Designing a nanobody against a sigma-70 region 4 protein

The target is an RNA polymerase sigma-70 region 4 domain-containing protein from Actinomycetes. Its binding site combines a patch of beta strands with the face of a helix, which the binder, a nanobody, reaches with its CDR2 and CDR3 loops.

Target sequence: MKEYTVTATRVHGLWELDVPGVGVTQSTTAGGAEEMVRDYLDCLGVAEADTAPIAIVWHIAPEIDARIIEAREDAAKAAELQAQASRINRETVVLLKERGMTGRDIAAVLGISEQRVSQLSKAA

Starting nanobody: QVQLQESGGGLVQAGGSLRLSCAASGRTDSIYSMGWFRKAPGKEREFVAAISYIFDRIYYADSVKGRFAFSRDNAKNTVYLQMNSLKPEDTAVYYCVALRGNAIVPKTPKLYAYWGQGTQVTVSS

Folding the sequences together gives this model.
């Protein structure tokens, strides 16, 4: 199945939608861009116009684009670090239970809720 | 309602250059894109280059990038295609095309409403 990576550039208050190998169309809104690409493919007789994966890469201005990317990357790193902390806490709950600690005391030591300790114990 | 007239075709040695012109006349007030297609014997019509007047941007086929340069006059009624470093594979009839209304630049011929008569470009080896 062919995938289309569409470059959407804001130009003169419109979105220029560059579909590689196919041509250029437009949208008045960012939210409507995918539909405009599918309609364009359909008008040109592309058989999988309604099912092909469409990925849109947005360009507004280099500085703005860079800020959007930075925030997205920081959010992804924060999610990874939170997942790591959860893994460490799960392992620690196991170790503390082996030492005979109650769920109440484990929660206090780790600075998490008793409900969270219970959840981490069951997933182990 | 719109007439497109190409000129500048001819015979040239490989490595040589030609400049094509296309003049638009008639109801030109809503032409929002103009461009060039070419047809070689036994092949389908192939996109070469086009401009969107709404986005003020020029688009090239990969096969001609770096060798061909598209331009227009200040009045936007005439477009040019400077063809450099010509190869035998560039031999074709070159057609000027135009699309009225929307700022769409199709890279296939289906949606273009206006076509010139064509001008022959022959590149000898």
């Amino acid at each position: 199945m062919k995938e289309y990576t569409v470059t959407a550039t804001r130009v003169h208050g419109l979105w220029e939608l560059d579909v590689p190998g196919v041509g250029v169309t437009q949208s008045t809104t960012a939210g409507g861009a995918e539909e405009m690409v599918r309609d364009y493919l359909d008008c040109l007789g592309v058989a999988e116009a309604d099912t092909a994966p469409i990925a849109i890469v947005w360009h507004i201005a280099p500085e703005i684009d860079a800020r959007i990317i930075e925030a997205r990357e920081d959010a992804a790193k924060a999610a990874e670090l939170q997942a790591q902390a959860s893994r460490i806490n799960r392992e620690t709950v196991v170790l503390l239970k082996e030492r005979g600690m109650t769920g109440r005391d484990i929660a206090a030591v780790l600075g998490i809720s008793e409900q969270r300790v219970s959840q981490l114990s069951k997933a182990a | 309602q719109v007439q497109l007239q190409e000129s500048g075709g001819g015979l040239v040695q490989a490595g040589g250059s030609l400049r094509l012109s296309c003049a638009a006349s008639g109801r030109t007030d809503s032409i929002y894109s103009m461009g060039w297609f070419r047809k070689a014997p036994g092949k389908e019509r192939e996109f070469v280059a086009a401009i969107s007047y709404i986005f003020d941007r020029i688009y090239y086929a990969d096969s001609v990038k770096g060798r061909f340069a598209f331009s227009r006059d200040n009045a936007k009624n005439t477009v040019y295609l400077q063809m450099n470093s010509l190869k035998p594979e560039d031999t074709a009839v070159y057609y000027c095309v135009a699309l009225r209304g929307n700022a769409i630049v199709p890279k296939t011929p289906k949606l273009y409403a206006y076509w010139g008569q064509g001008t022959q470009v022959t590149v000898s080896s």

Numbering runs sequentially along each chain, with no antibody scheme applied. The target's strands offer Val11, Leu14, the acidic Glu16 and a stretch from Val22 to Gln26, while its helix presents Asp39, Tyr40, Cys43 and Leu44. Every structure and binding change here is a computer prediction, not an observation.

The first mutant combines F55S and P106A. The binder's Phe55, in CDR2, rests on the target's Val11, Leu14, Trp15, Glu16 and Gln26, while Pro106, in CDR3, only grazes the site. This mutant is predicted to perform on par with the starting design, which stays in place. Ser55 keeps the Val11 contact, and both it and the binder's Ser52 hydrogen-bond to Glu16. New polar bonds may offset the lost packing.

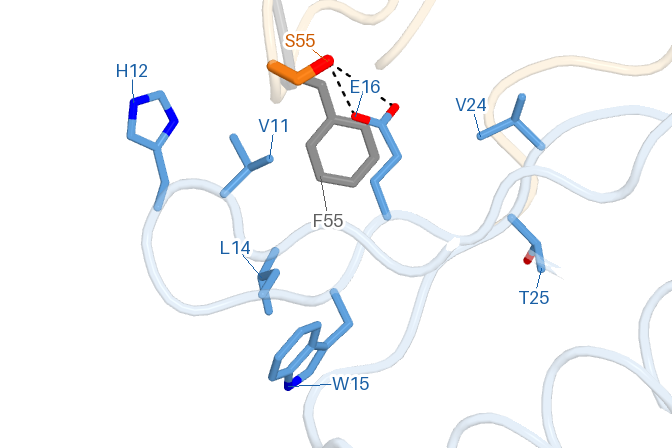
F55S near the target's Val11, Leu14 and Glu16, with the old side chain gray, the new one orange and target residues blue. The close-ups each come from a single predicted structure, whose polar contacts are dashed; the description keeps to bonds found in a majority of the models.

Next come R57N and Y59P in CDR2. Arg57 forms a salt bridge with the target's Glu16, and Tyr59 hydrogen-bonds to that acid while leaning on Val24. The model says the pair greatly weakens the interface, and it finds no convincing binding pose. Asparagine has no charge and proline no hydroxyl, so Glu16 probably loses both partners. Proline may also distort the binder's backbone.

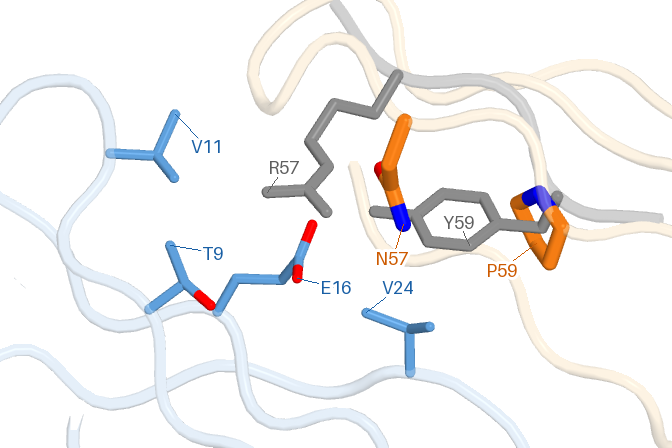
R57N and Y59P laid onto the earlier design's pose, beside the target's Val11, Glu16 and Val24.

R57K swaps that same arginine, and A103K replaces a CDR3 alanine that brushes the target's Gln26. Benchmarked against the starting design, this mutant ranks higher for predicted binding and becomes the best design so far. Lys57 preserves the salt bridge, Lys103 makes little contact, and the binder's Lys107 gains a salt bridge to the target's Asp18. Extra positive charge may suit this acidic surface, but neither change can be credited alone.

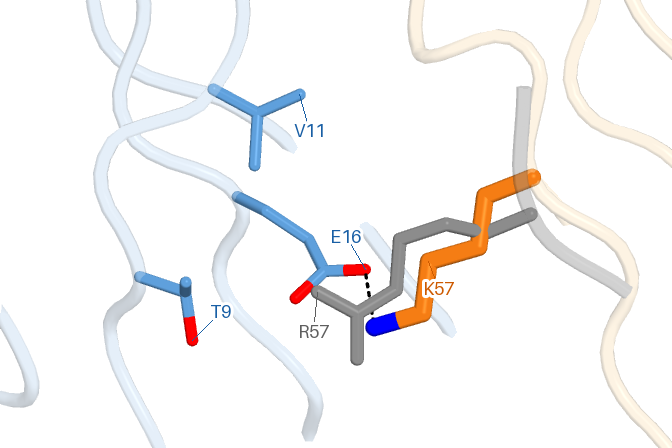
R57K beside the target's Thr9, Val11 and Glu16.

The next mutant pairs I54K with L111V. Ile54 sits at the fringe of the target's His12 and Leu14, and Leu111, in CDR3, lies against Tyr40 and Leu44 on the helix. With these changes, the binder is expected to fall far short of the best design so far, and its placement becomes uncertain. Valine may be too short to reach the helix, or lysine unwelcome beside the greasy Leu14.

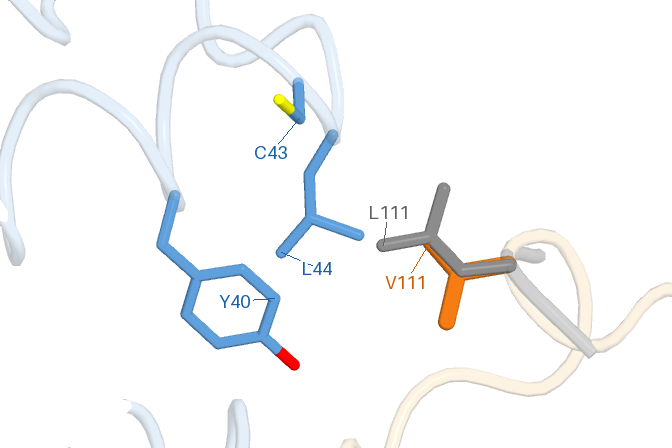
L111V laid onto the earlier design's pose, near the target's Tyr40, Cys43 and Leu44.

F55Y adds a hydroxyl to the ring covering the target's Val11 and Leu14. K110L replaces a CDR3 lysine that touches the target's Leu44 and hydrogen-bonds to its backbone. The mutant performs far worse in the prediction, with no reliable pose. Leucine's side chain cannot make that hydrogen bond, and the enlarged ring may be crowded.

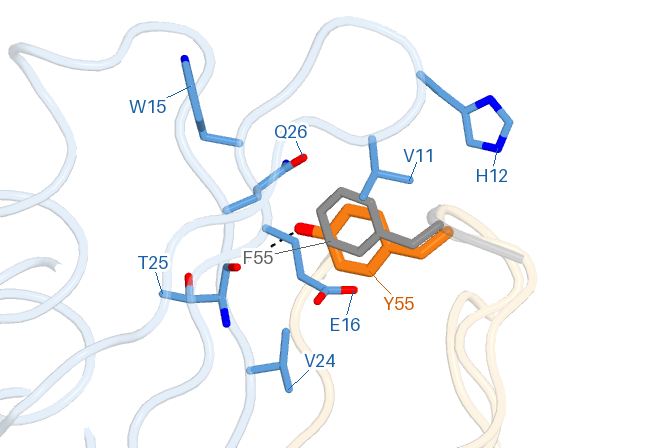
F55Y among the target's Val11, Trp15, Glu16 and Gln26.

P106A returns, now with K110R, changing the lightly engaged proline and the lysine at the target's Leu44. The model says the interface weakens sharply and cannot settle on a pose. Since P106A was tolerated in another combination, suspicion falls on the arginine, whose broad tip may fit the end of the helix poorly despite keeping the charge.

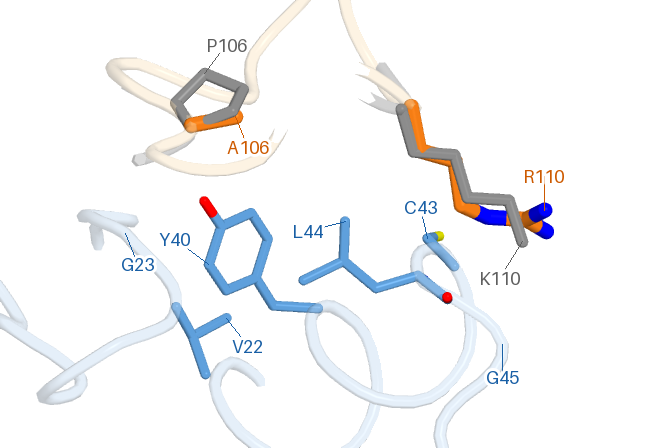
K110R and P106A near the target's Val22, Tyr40, Cys43 and Leu44.

V105T and P106V alter neighbors in CDR3. Val105 packs against the target's Val24 and pairs with it backbone to backbone, while Pro106 skims Val22, Gly23 and Tyr40. This mutant ranks far below the best design so far for predicted binding, with no dependable pose. A more polar side chain and the loss of a rigid proline could each unsettle the segment that lines the target's strand.

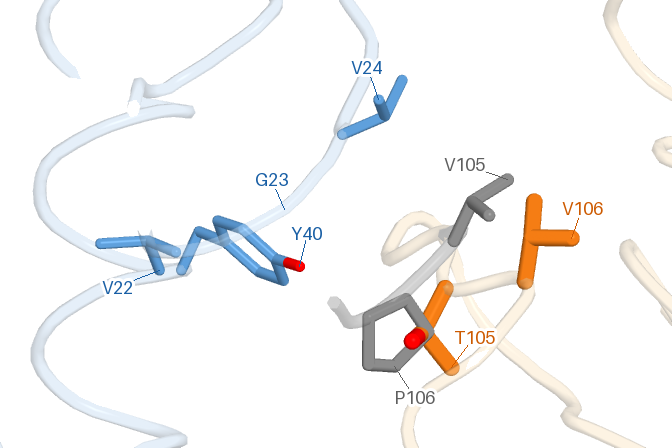
V105T and P106V alongside the target's Val22, Gly23, Val24 and Tyr40.

K103N replaces the lysine near the target's Gln26, and L111V again shortens the leucine on Tyr40 and Leu44. With both included, the binder is expected to trail badly, and no clear pose emerges. L111V has now fared poorly with two different partners, which suggests that leucine's reach matters, though losing the charge at 103 could contribute.

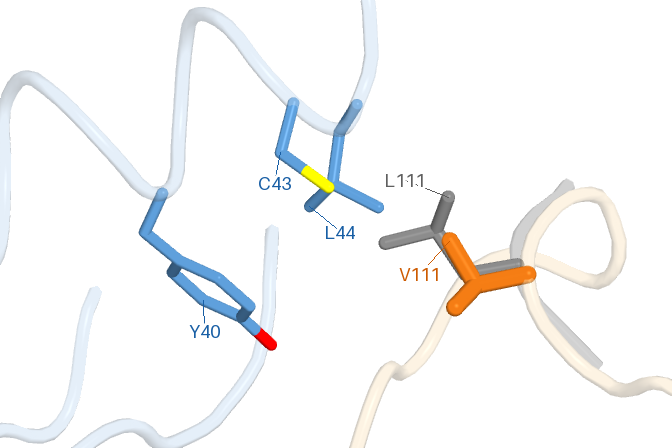
L111V facing the target's Tyr40, Cys43 and Leu44.

F55L trades the ring over the target's Val11 and Leu14 for an aliphatic side chain. K107N replaces a lysine that forms a salt bridge with the target's Asp18, packs on Val22 and Gly23, and shares a backbone hydrogen bond with Val22. Predicted performance is far worse, and the model cannot place the binder with confidence. Asparagine gives up both length and charge, but this mutant cannot separate the two changes.

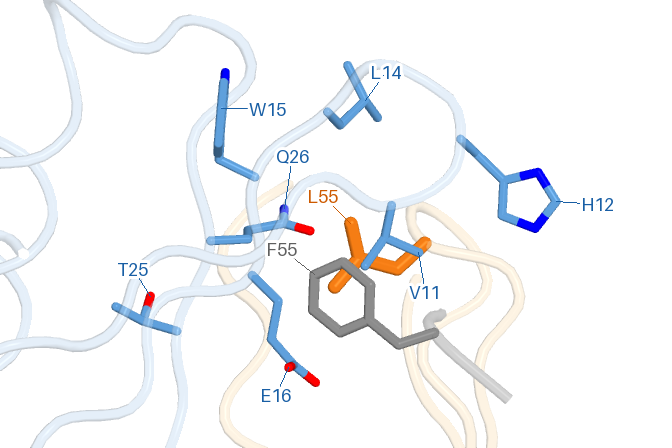
F55L near the target's Val11, Leu14, Trp15 and Glu16.

F55L is then paired with I104G, which removes a CDR3 side chain resting on the target's Thr25 and Tyr40. The model says this strengthens the interface, making it the best design so far. Leu55 keeps most of phenylalanine's contacts and adds a backbone hydrogen bond to the target's His12. Gly104 makes little contact, but the binder's Ile54 and Asn102 now reach Gln26, and Val105's backbone bonds to Tyr40.

Glycine may let the loop settle differently, at the cost of some packing and the Asp18 salt bridge. The result also points to K107N as the likelier problem in the previous mutant.

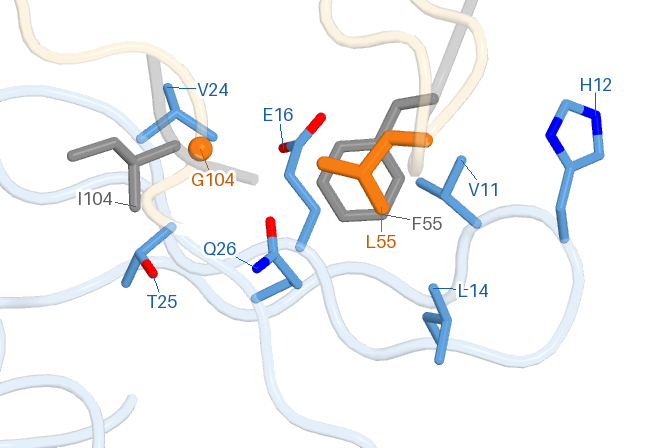
F55L and I104G with the target's Val11, His12, Leu14, Thr25 and Gln26.

N102Y and K107M follow in CDR3. Asn102 hydrogen-bonds to the target's Gln26, while Lys107 holds the backbone of Val22 and touches Gly23. Benchmarked against the best design so far, the mutant ranks lower for predicted binding. Tyr102 bonds to the target's Thr25 and packs on Tyr40 and Cys43, and Met107 keeps lysine's contacts. The contacts do not explain the drop, though the lost positive charge may matter.

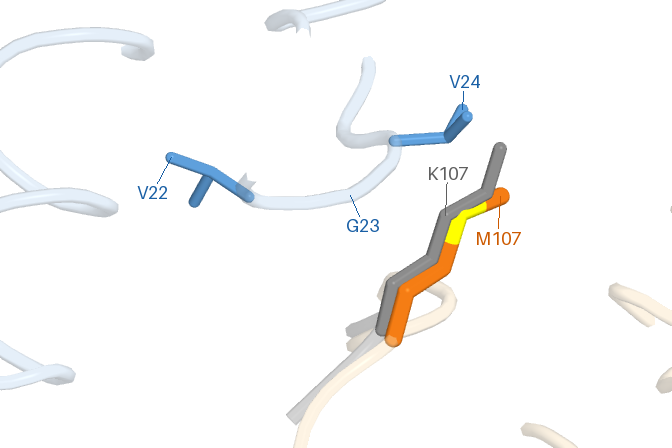
K107M next to the target's Val22, Gly23 and Val24.

L55F restores the ring where leucine covers the target's Val11 and Leu14, and T108S trims a CDR3 threonine that grazes Gly21, Val22 and Leu44. With these included, the binder is expected to underperform the best design so far. Phe55 regains the target's Trp15 but loses the His12 bond, and the Ile54 contact with Gln26 and the Val105 bond to Tyr40 disappear. Leucine may fit this arrangement better, though T108S could share the blame.

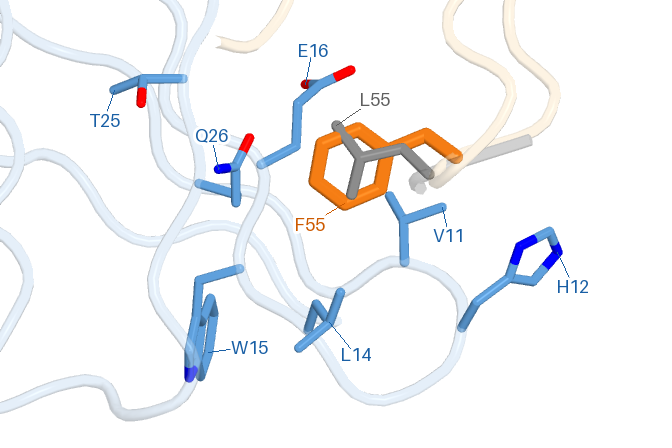
L55F among the target's Val11, His12, Leu14 and Trp15.

Y59W replaces the tyrosine that bonds to the target's Glu16 and leans on Val24, while G104L puts a side chain back near Val24, Thr25 and Gln26. The mutant is predicted to perform far worse and has no credible pose. Tryptophan lacks tyrosine's hydroxyl, and leucine may crowd the rearranged loop, although isoleucine was accommodated there earlier.

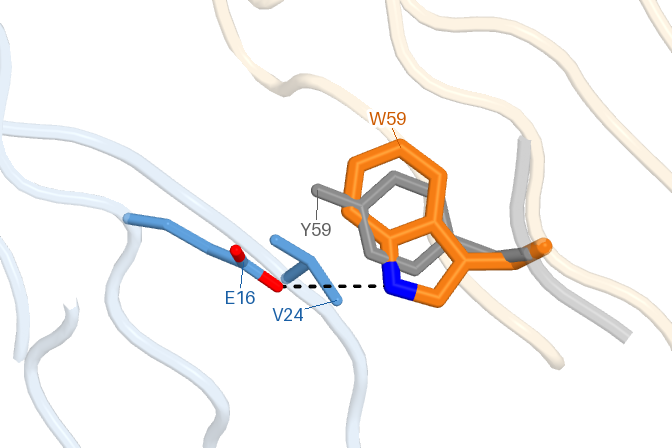
Y59W beside the target's Glu16 and Val24.

Y32K changes a CDR1 residue with no steady target contact, and K57R returns arginine to the salt bridge with the target's Glu16. The model says the interface strengthens, so both are carried forward. Arg57 keeps the bridge and now packs on the target's Val11, while the binder's Lys103 gains a salt bridge to Asp39 and a backbone bond to Tyr40. Lys32 stays off the interface, so any effect is probably indirect. Improvements have accompanied both directions of the swap at 57, suggesting that the charge matters more than which residue supplies it.

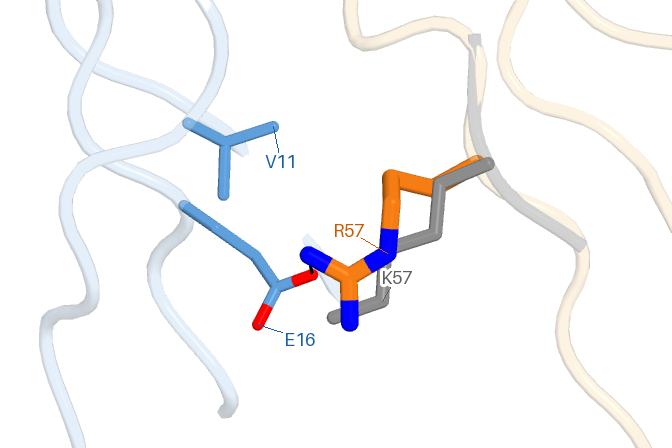
K57R with the target's Val11 and Glu16.

L55A shortens the leucine on the target's Val11, Leu14, Glu16 and Gln26, and D56G removes a CDR2 side chain that skims His12. The mutant ranks far lower for predicted binding, with no trustworthy pose. Alanine offers neither leucine's packing nor the hydrogen bond that serine supplied earlier, and glycine may loosen the loop.

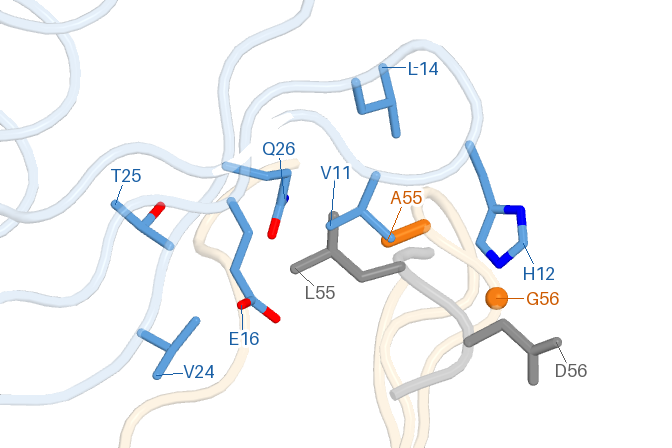
L55A and D56G near the target's Val11, His12, Leu14 and Gln26.

The best design overall is the one that added Y32K and K57R. It differs from the start by Y32K, F55L, A103K and I104G, and is predicted to bind far better, with moderate confidence in its modelled interface.

Final nanobody: QVQLQESGGGLVQAGGSLRLSCAASGRTDSIKSMGWFRKAPGKEREFVAAISYILDRIYYADSVKGRFAFSRDNAKNTVYLQMNSLKPEDTAVYYCVALRGNKGVPKTPKLYAYWGQGTQVTVSS

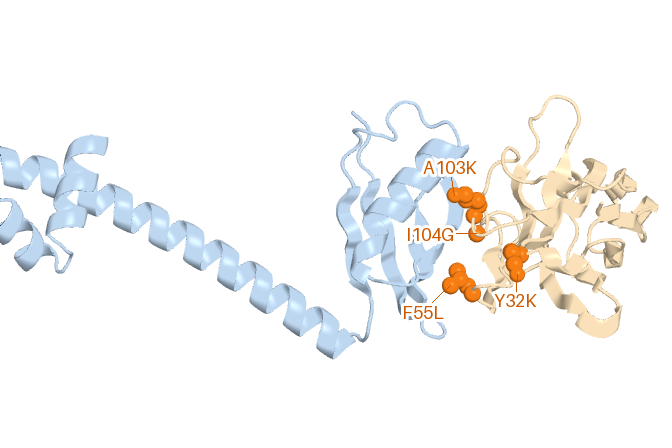
The whole final complex, with the target pale blue, the binder pale orange and side chains that differ from the start as orange spheres.

Every mutant carried paired changes, so preferences at single positions remain inferences. In CDR2, the predictions favor leucine at 55 over the target's Val11 and Leu14, with arginine or lysine at 57 and tyrosine at 59 holding Glu16. In CDR3, they favor Val105 and Lys107 pairing with the backbone of the target's Val24 and Val22, preceded by a compact Gly104 and by Asn102 at Gln26. Against the target's helix, they favor Lys103 at Asp39, Pro106 on Tyr40, and the long side chains of Lys110 and Leu111 at Leu44.

They disfavor stripping Glu16 of its partners, shortening Leu111, replacing Lys107 or Lys110, and changing Val105 and Pro106 together. Even conservative swaps deserve caution at the end of the helix, where they accompanied large predicted losses.